Interviewer: The target is Pirin, from the Bacteroidota/Chlorobiota group.

Target sequence: MKNRTVARILYADTVDMGGIPVRQPFPTQQVDRIDPFLLLHHHITQIPEGVGPHRTGVDPHPHRGFSPVTFVYRGGVHHRDSRGNNSTVYTGGTQWMNAGRGIMHSERPPHDILDHGGVQEIIQVWVNTPAAHKMDQPAYFPLHAENTPTANAEGVQVKIVAGEFQGVRGPIKTYTPLLALRLDLEAGASIAIPVPGEYNAFLYLLDGAVQVAGFGLVEGLHQVVFQNDGDGVTLTAKEQTRALLLAGKPLQEPVAANGPFVMNTETEVMQAMRDYRMGKMGILIED

Starting minibinder: RSEEEVERAIRALERLAEEYERNGGSSSAYFFFNIAYFMFFFFFNFFSSDDDDDDDLADEFFDLFFALYDGYYKNGRFSDDLLDLFIDLLRR

The predicted pose of the binder on its target:
Amino acid sequence: MKNRTVARILYADTVDMGGIPVRQPFPTQQVDRIDPFLLLHHHITQIPEGVGPHRTGVDPHPHRGFSPVTFVYRGGVHHRDSRGNNSTVYTGGTQWMNAGRGIMHSERPPHDILDHGGVQEIIQVWVNTPAAHKMDQPAYFPLHAENTPTANAEGVQVKIVAGEFQGVRGPIKTYTPLLALRLDLEAGASIAIPVPGEYNAFLYLLDGAVQVAGFGLVEGLHQVVFQNDGDGVTLTAKEQTRALLLAGKPLQEPVAANGPFVMNTETEVMQAMRDYRMGKMGILIED
Amino acid sequence: RSEEEVERAIRALERLAEEYERNGGSSSAYFFFNIAYFMFFFFFNFFSSDDDDDDDLADEFFDLFFALYDGYYKNGRFSDDLLDLFIDLLRR
Repeated sequence: MKNRTVARILYADTVDMGGIPVRQPFPTQQVDRIDPFLLLHHHITQIPEGVGPHRTGVDPHPHRGFSPVTFVYRGGVHHRDSRGNNSTVYTGGTQWMNAGRGIMHSERPPHDILDHGGVQEIIQVWVNTPAAHKMDQPAYFPLHAENTPTANAEGVQVKIVAGEFQGVRGPIKTYTPLLALRLDLEAGASIAIPVPGEYNAFLYLLDGAVQVAGFGLVEGLHQVVFQNDGDGVTLTAKEQTRALLLAGKPLQEPVAANGPFVMNTETEVMQAMRDYRMGKMGILIED
Repeated sequence: RSEEEVERAIRALERLAEEYERNGGSSSAYFFFNIAYFMFFFFFNFFSSDDDDDDDLADEFFDLFFALYDGYYKNGRFSDDLLDLFIDLLRR
């Protein structure tokens, strides 16, 4: 295995997501996209006890043309959508929504956290959908922690959400080849992770610190963007570390984006906006 | 959302708009993404409701947003005048 070199380190600076501060290591002025990945948001918030169900989280909103994927690290996410899904995913789980031709959904803290207070920590990644499938029927896949295949190495736990690691395949079916691994490393632990040479790849550290082979020490709240000059990466944790490794075969297709819509042309984005106003993405009314 | 959260959000958009202008009105996907992202999710969090009185404000928001996007599509940049109007609307 030839270790990839590091192209860039990105600090997860805070931006405002329409009233909600989130950490966004990309996009930045230097890095627009890591095809097929469109953005990463890392959100940590304290939920006060007794907050009403519609006072926190993200109200009903549409998406078209990509997959918003939520990795739950602390607390949970309560998802409802215009296709009748109503699901809560807790710590260690992942929700994967293919928005396709259009869907309305809300994302809120689960009821037990609203009742008792607590921390919500999630990472949301937008994974682009290839042009041929951007108008497919939407789908929602809650992957609970207990149903996520796990590979254990000495001092390392790997949850396989999508793609294959050590002969174990993640349950999420993707339109194009992807690798999505959740990593928990104890201090001193080391792991080598194969990454197909044609995949664009990055590592995001939620906390801790790792030595990246051939580069150096990287601390939490940083994203490591790898060069496509090798077939894997090797990490050695200097302290207990939580990290997310994402890689995928580039789509190499035009991108036109406006807010919650990601298509291939500006005309398609305008149509998505019109379709939303006409109610063609469904209706979600929360009681 | 509290009045404090609304005001913090509006100031964040103002800072982003100022940064955009300092960078010469760059057509960078970063600025377009973050401004458009803010506008849509601010709309959904603060303007989208079941209240019938809010429907006229929602239509006004969407009409301004269409105008901003159409101008960006045609010119490769946001209109400064329309962005200012949008920020003024948020403060209502």

Designer: All the structures and binding effects here come from computation, not measurement.

Interviewer: If we introduce Asn45His, should we expect the binder to improve?

Designer: No, expect a decline. The binder's Asn45, on helix 2, hydrogen-bonds to the backbone of target Asp59. The mutant cannot be placed reliably, so its contacts are unknown, but a rigid ring may fit less readily than an amide. The starting design remains the running best.

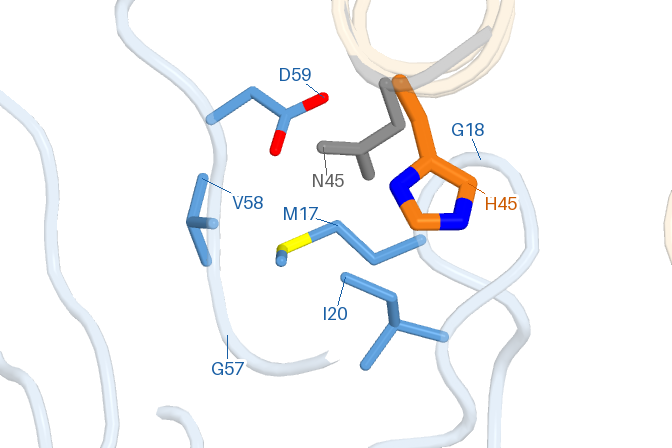
Asn45His near target Gly57, Val58 and Asp59, with the old side chain gray, the new one orange and target residues blue. These views use one predicted model apiece and draw its polar contacts as dashes; a bond that most other predictions lack is treated as absent in the text.

Interviewer: If Phe33Tyr and Phe43Trp are made together, does binding suffer?

Designer: Yes, it is predicted to suffer, so both are dropped. On helix 2, Phe33 rests against target Pro27 and Leu39, while Phe43 only grazes target Tyr276. The added hydroxyl or the larger ring could be responsible, but the mutant has no dependable pose to inspect.

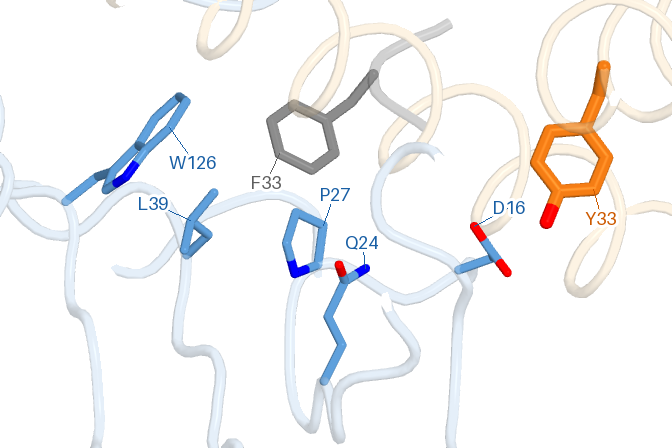
Phe33Tyr, laid onto the earlier design's pose, near target Pro27, Leu39 and Trp126.

Interviewer: Label Ser28Arg with Phe38Leu as gain, loss or neutral.

Designer: A predicted loss, and neither is kept. The binder's loop residue Ser28 has no lasting contact, whereas Phe38 on helix 2 lies against target Asp16 and Gly18. Leucine may cover that stretch less well than a flat ring, though the mutant's placement is uncertain and the arginine could also matter.

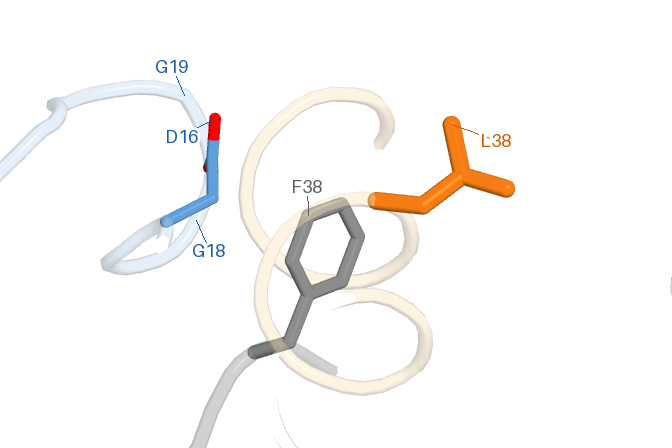
Phe38Leu, laid onto the earlier design's pose, near target Asp16, Gly18 and Gly19.

Interviewer: True or false: compared with the running best, Ala36Ser with Asp70Glu changes binding very little.

Designer: False; predicted binding improves, and both are carried forward. Ala36 on helix 2 only brushes target Asn258 and Gly259, but serine hydrogen-bonds to the Gly259 backbone. On helix 3, Asp70 skims target Met270 and glutamate finds no steady partner. Binder Tyr69 also gains target Glu266, while binder Phe66 loses target Arg277. The new hydrogen bond is a plausible cause, but neither substitution is tested alone.

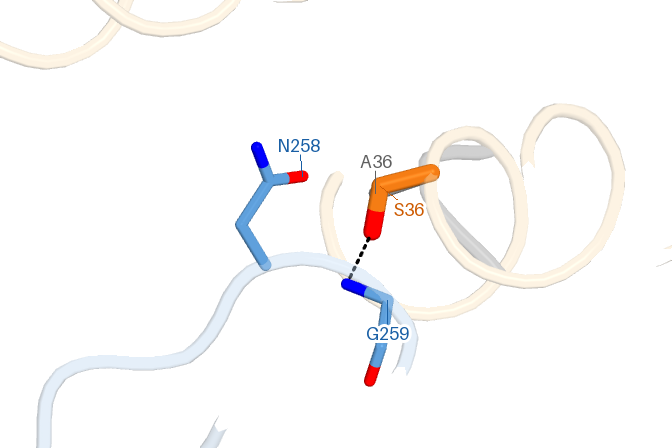
Ala36Ser beside target Asn258 and Gly259.

Interviewer: Rate Phe40Asn: helps, hurts or neutral?

Designer: It hurts predicted binding badly and is discarded. Phe40, in the middle of helix 2, lies across target Asn258, Gly259, Pro260 and Phe261. With asparagine, no trustworthy pose emerges. A small polar amide probably cannot replace the ring's broad nonpolar surface.

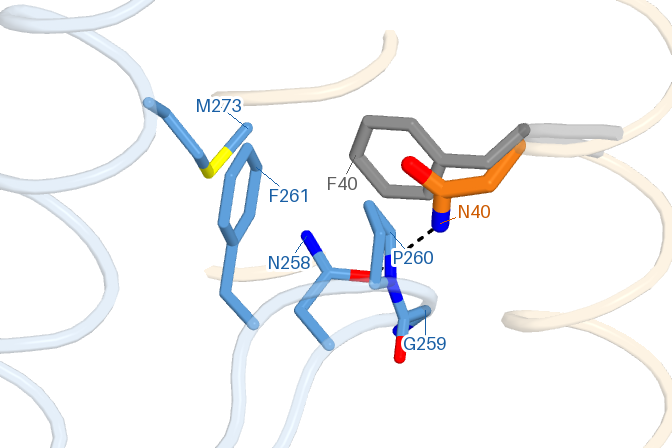
Phe40Asn with target Asn258, Gly259, Pro260 and Phe261.

Interviewer: If we introduce Phe32His, should we expect an improvement?

Designer: Yes, improvement is expected, and His32 joins the running best. Phe32 on helix 2 sits against target Asn258. Histidine preserves that contact and adds a hydrogen bond, suggesting that a polar ring suits the target's amide better. Elsewhere, binder Asn34 gains target Met17 and binder Ser36 gains Asn258, while binder Phe40 loses Gly259.

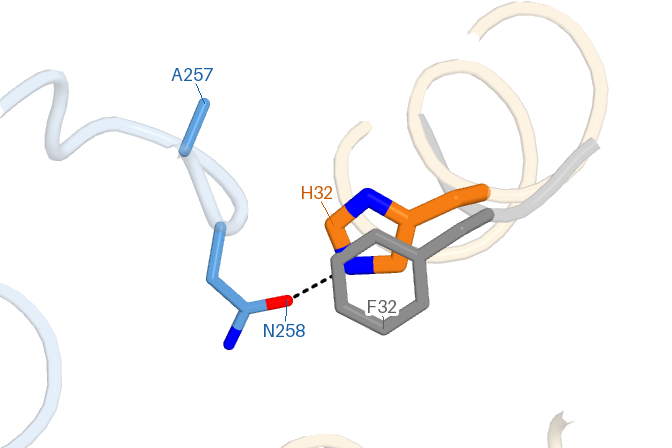
Phe32His beside target Ala257 and Asn258.

Interviewer: If Asn45Gln is made, does binding suffer?

Designer: No, it is predicted to hold steady. The longer amide keeps the hydrogen bond to the target's Asp59 backbone and also reaches that of Gly57. Binder Ser48 bonds to target Asp59 too, and binder Phe40 regains Gly259. These extra contacts bring no clear benefit, so Asn45 stays.

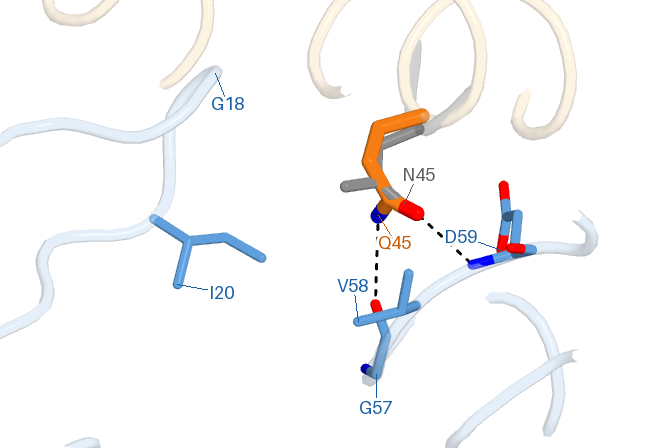
Asn45Gln near target Gly57, Val58 and Asp59.

Interviewer: Is Phe33Thr a gain, a loss or neutral?

Designer: Neutral, by prediction. In the running best, Phe33 touches target Pro27, Leu39 and Trp126, while threonine reaches only Pro27. Other contacts rearrange, with binder Tyr37 picking up target Gly259 and binder Phe46 losing target Gly19. The large ring appears dispensable, but replacing it offers no advantage, so Phe33 stays.

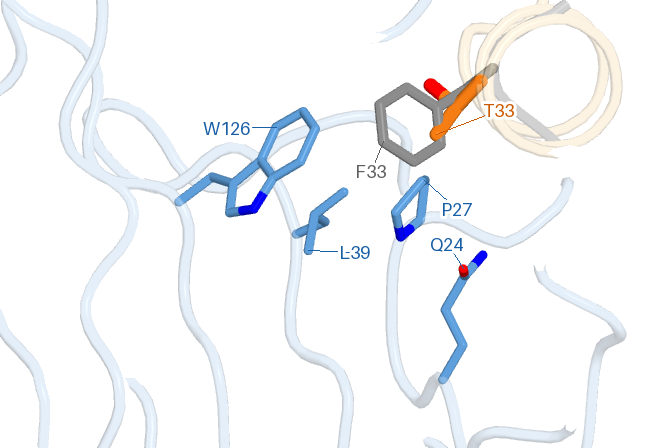
Phe33Thr with target Pro27, Leu39 and Trp126.

Interviewer: True or false: Glu19Asp changes binding very little.

Designer: True, as modelled. Glu19 on helix 1 hardly reaches target Gln29, and the shorter aspartate has no stable contact, so there is probably little to lose. The backbone of binder Ala29 gains a hydrogen bond to target Asp32, while binder Asn34 loses target Met17. The running best is unchanged.

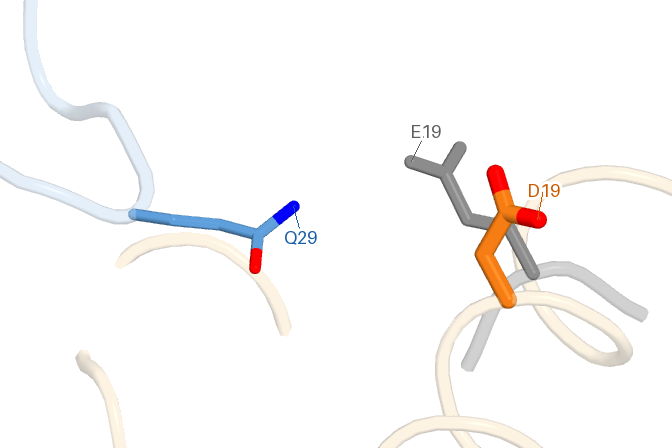
Glu19Asp near target Gln29.

Interviewer: How do you rate Glu19Pro with Phe38Asn?

Designer: The pair hurts predicted binding and is left behind. Pro19 makes no steady contact, and Asn38 trades the ring's packing against target Asp16, Met17 and Gly18 for a hydrogen bond to target Gln24. The binder shifts, and its His32 loses the hydrogen bond to target Asn258. Proline may disturb helix 1, the missing ring may matter, or both.

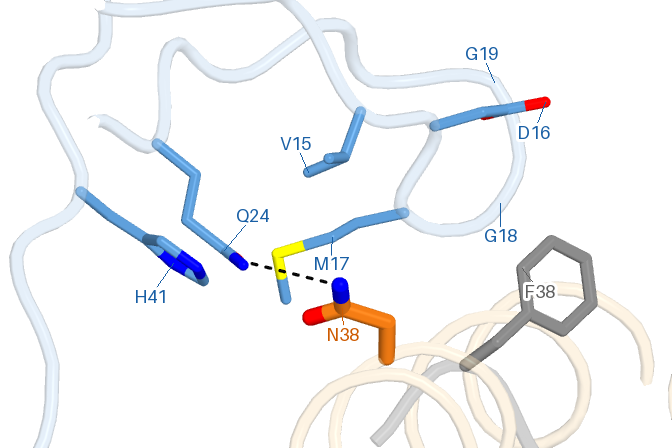
Phe38Asn among target Asp16, Met17, Gly18 and Gln24.

Interviewer: Should we expect Tyr73Val to improve the binder?

Designer: Yes, expect an improvement, and Val73 is carried forward. Both side chains touch target Glu266 from helix 3, so that contact doesn't explain it. However, binder Phe66 now meets target Arg274 and binder Glu70 meets target Met270. The smaller residue may let the helix settle more snugly.

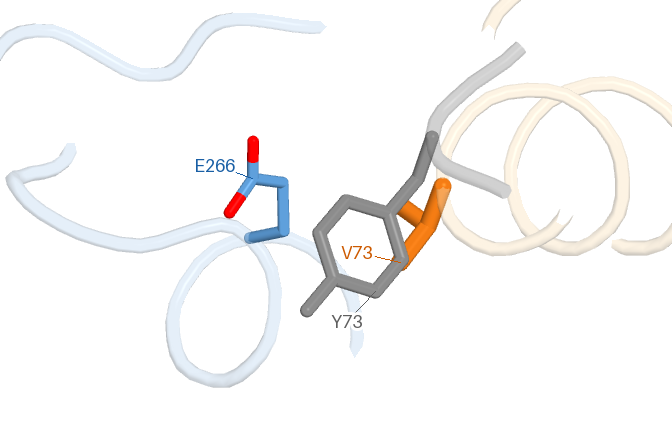
Tyr73Val beside target Glu266.

Interviewer: Would binding suffer with Ala9Tyr and Asn45Phe?

Designer: Yes, the prediction is that it would, so neither is adopted. Both original residues make only glancing contact in the running best. Tyr9 on helix 1 lies against target Met17 and Gly18, and Phe45 against target Ile20 and Val58. Yet binder Phe42 and Phe46 lose target Gly18 and Gly19, respectively. The new rings may crowd their neighbours, though neither can be blamed individually.

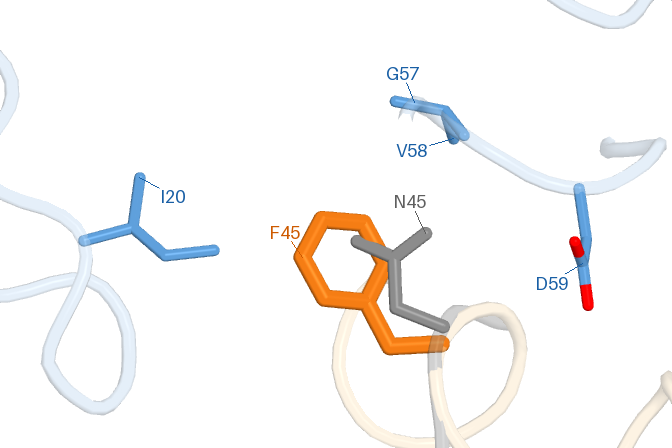
Asn45Phe near target Ile20, Gly57, Val58 and Asp59.

Interviewer: Label Tyr30Ala with Asn45Gln: gain, loss or neutral?

Designer: A predicted gain, and both enter the running best. On helix 2, alanine keeps Tyr30's contacts with target Pro27 and Thr28 but gives up Gln29. Gln45 turns a glancing contact into hydrogen bonds with the backbone of target Gly57 and Asp59. Binder Arg15 gains a salt bridge to target Asp16, while binder His32 loses its bond to target Asn258. Asn45Gln alone is neutral in an earlier design, which hints at Ala30 or the combination, but the changed background leaves this open.

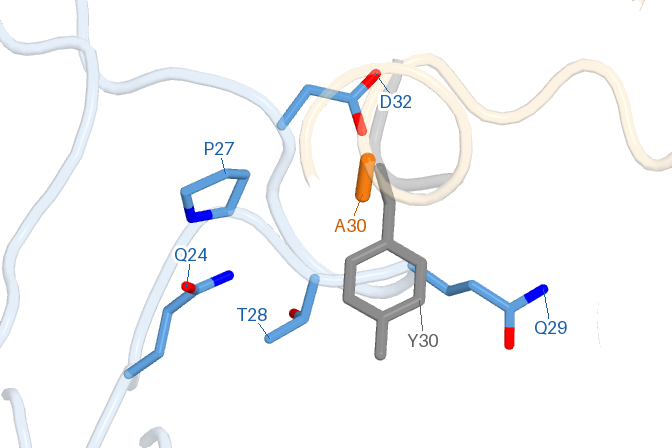
Tyr30Ala near target Pro27, Thr28 and Gln29.

Interviewer: True or false: Ser26Glu makes little difference to binding.

Designer: True, according to the prediction. This binder loop serine just brushes target Gln29, and glutamate holds no contact, perhaps because it faces solvent. Binder Phe44 picks up target Pro260 without evident benefit, and Ser26 stays.

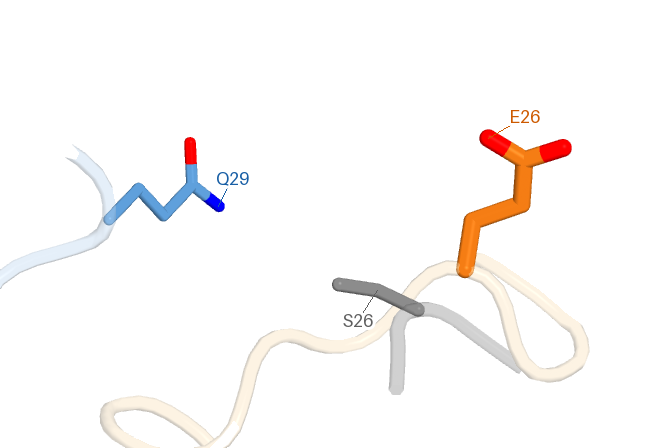
Ser26Glu near target Gln29.

Interviewer: Which design is best overall?

Designer: The one carrying Tyr30Ala, Phe32His, Ala36Ser, Asn45Gln, Asp70Glu and Tyr73Val. It is predicted to bind far better than the start, with a confidently modelled interface.

Final sequence: RSEEEVERAIRALERLAEEYERNGGSSSAAFHFNISYFMFFFFFQFFSSDDDDDDDLADEFFDLFFALYEGYVKNGRFSDDLLDLFIDLLRR

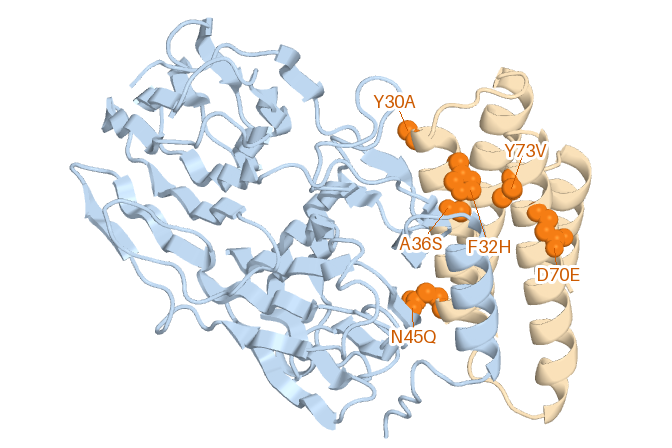
The whole final complex, with the target pale blue, the binder pale orange and side chains that differ from the start as orange spheres.

Interviewer: What does this target want from a binder?

Designer: The predictions favor an aromatic face on helix 2. The clearest case is Phe40, against target Asn258, Gly259 and Pro260. Phe38, against target Asp16 and Met17, also seems worth keeping, though it is only replaced alongside other substitutions. Tyr37, Phe41 and Phe44 extend that face but are never varied.

Around it, they favor polar side chains that reach the target's backbone: in the final design, His32 to Ala257, Ser36 to Gly259, and Gln45 to Gly57 and Asp59. Of these, only histidine shows a benefit on its own. Alanine suffices at binder position 30, and position 33 tolerates threonine.

On helix 3, Phe62, Phe66 and Tyr69 cover the target's helical surface from Glu266 to Arg277, and compact valine is preferred to tyrosine at position 73. Binder Arg15 and Asp59 add salt bridges to target Asp16 and Arg277, respectively.

The predictions argue against a small polar residue at binder position 40 and, less firmly, against rings at 45 or removing the ring at 38. Extra contacts alone are no guarantee of better predicted binding.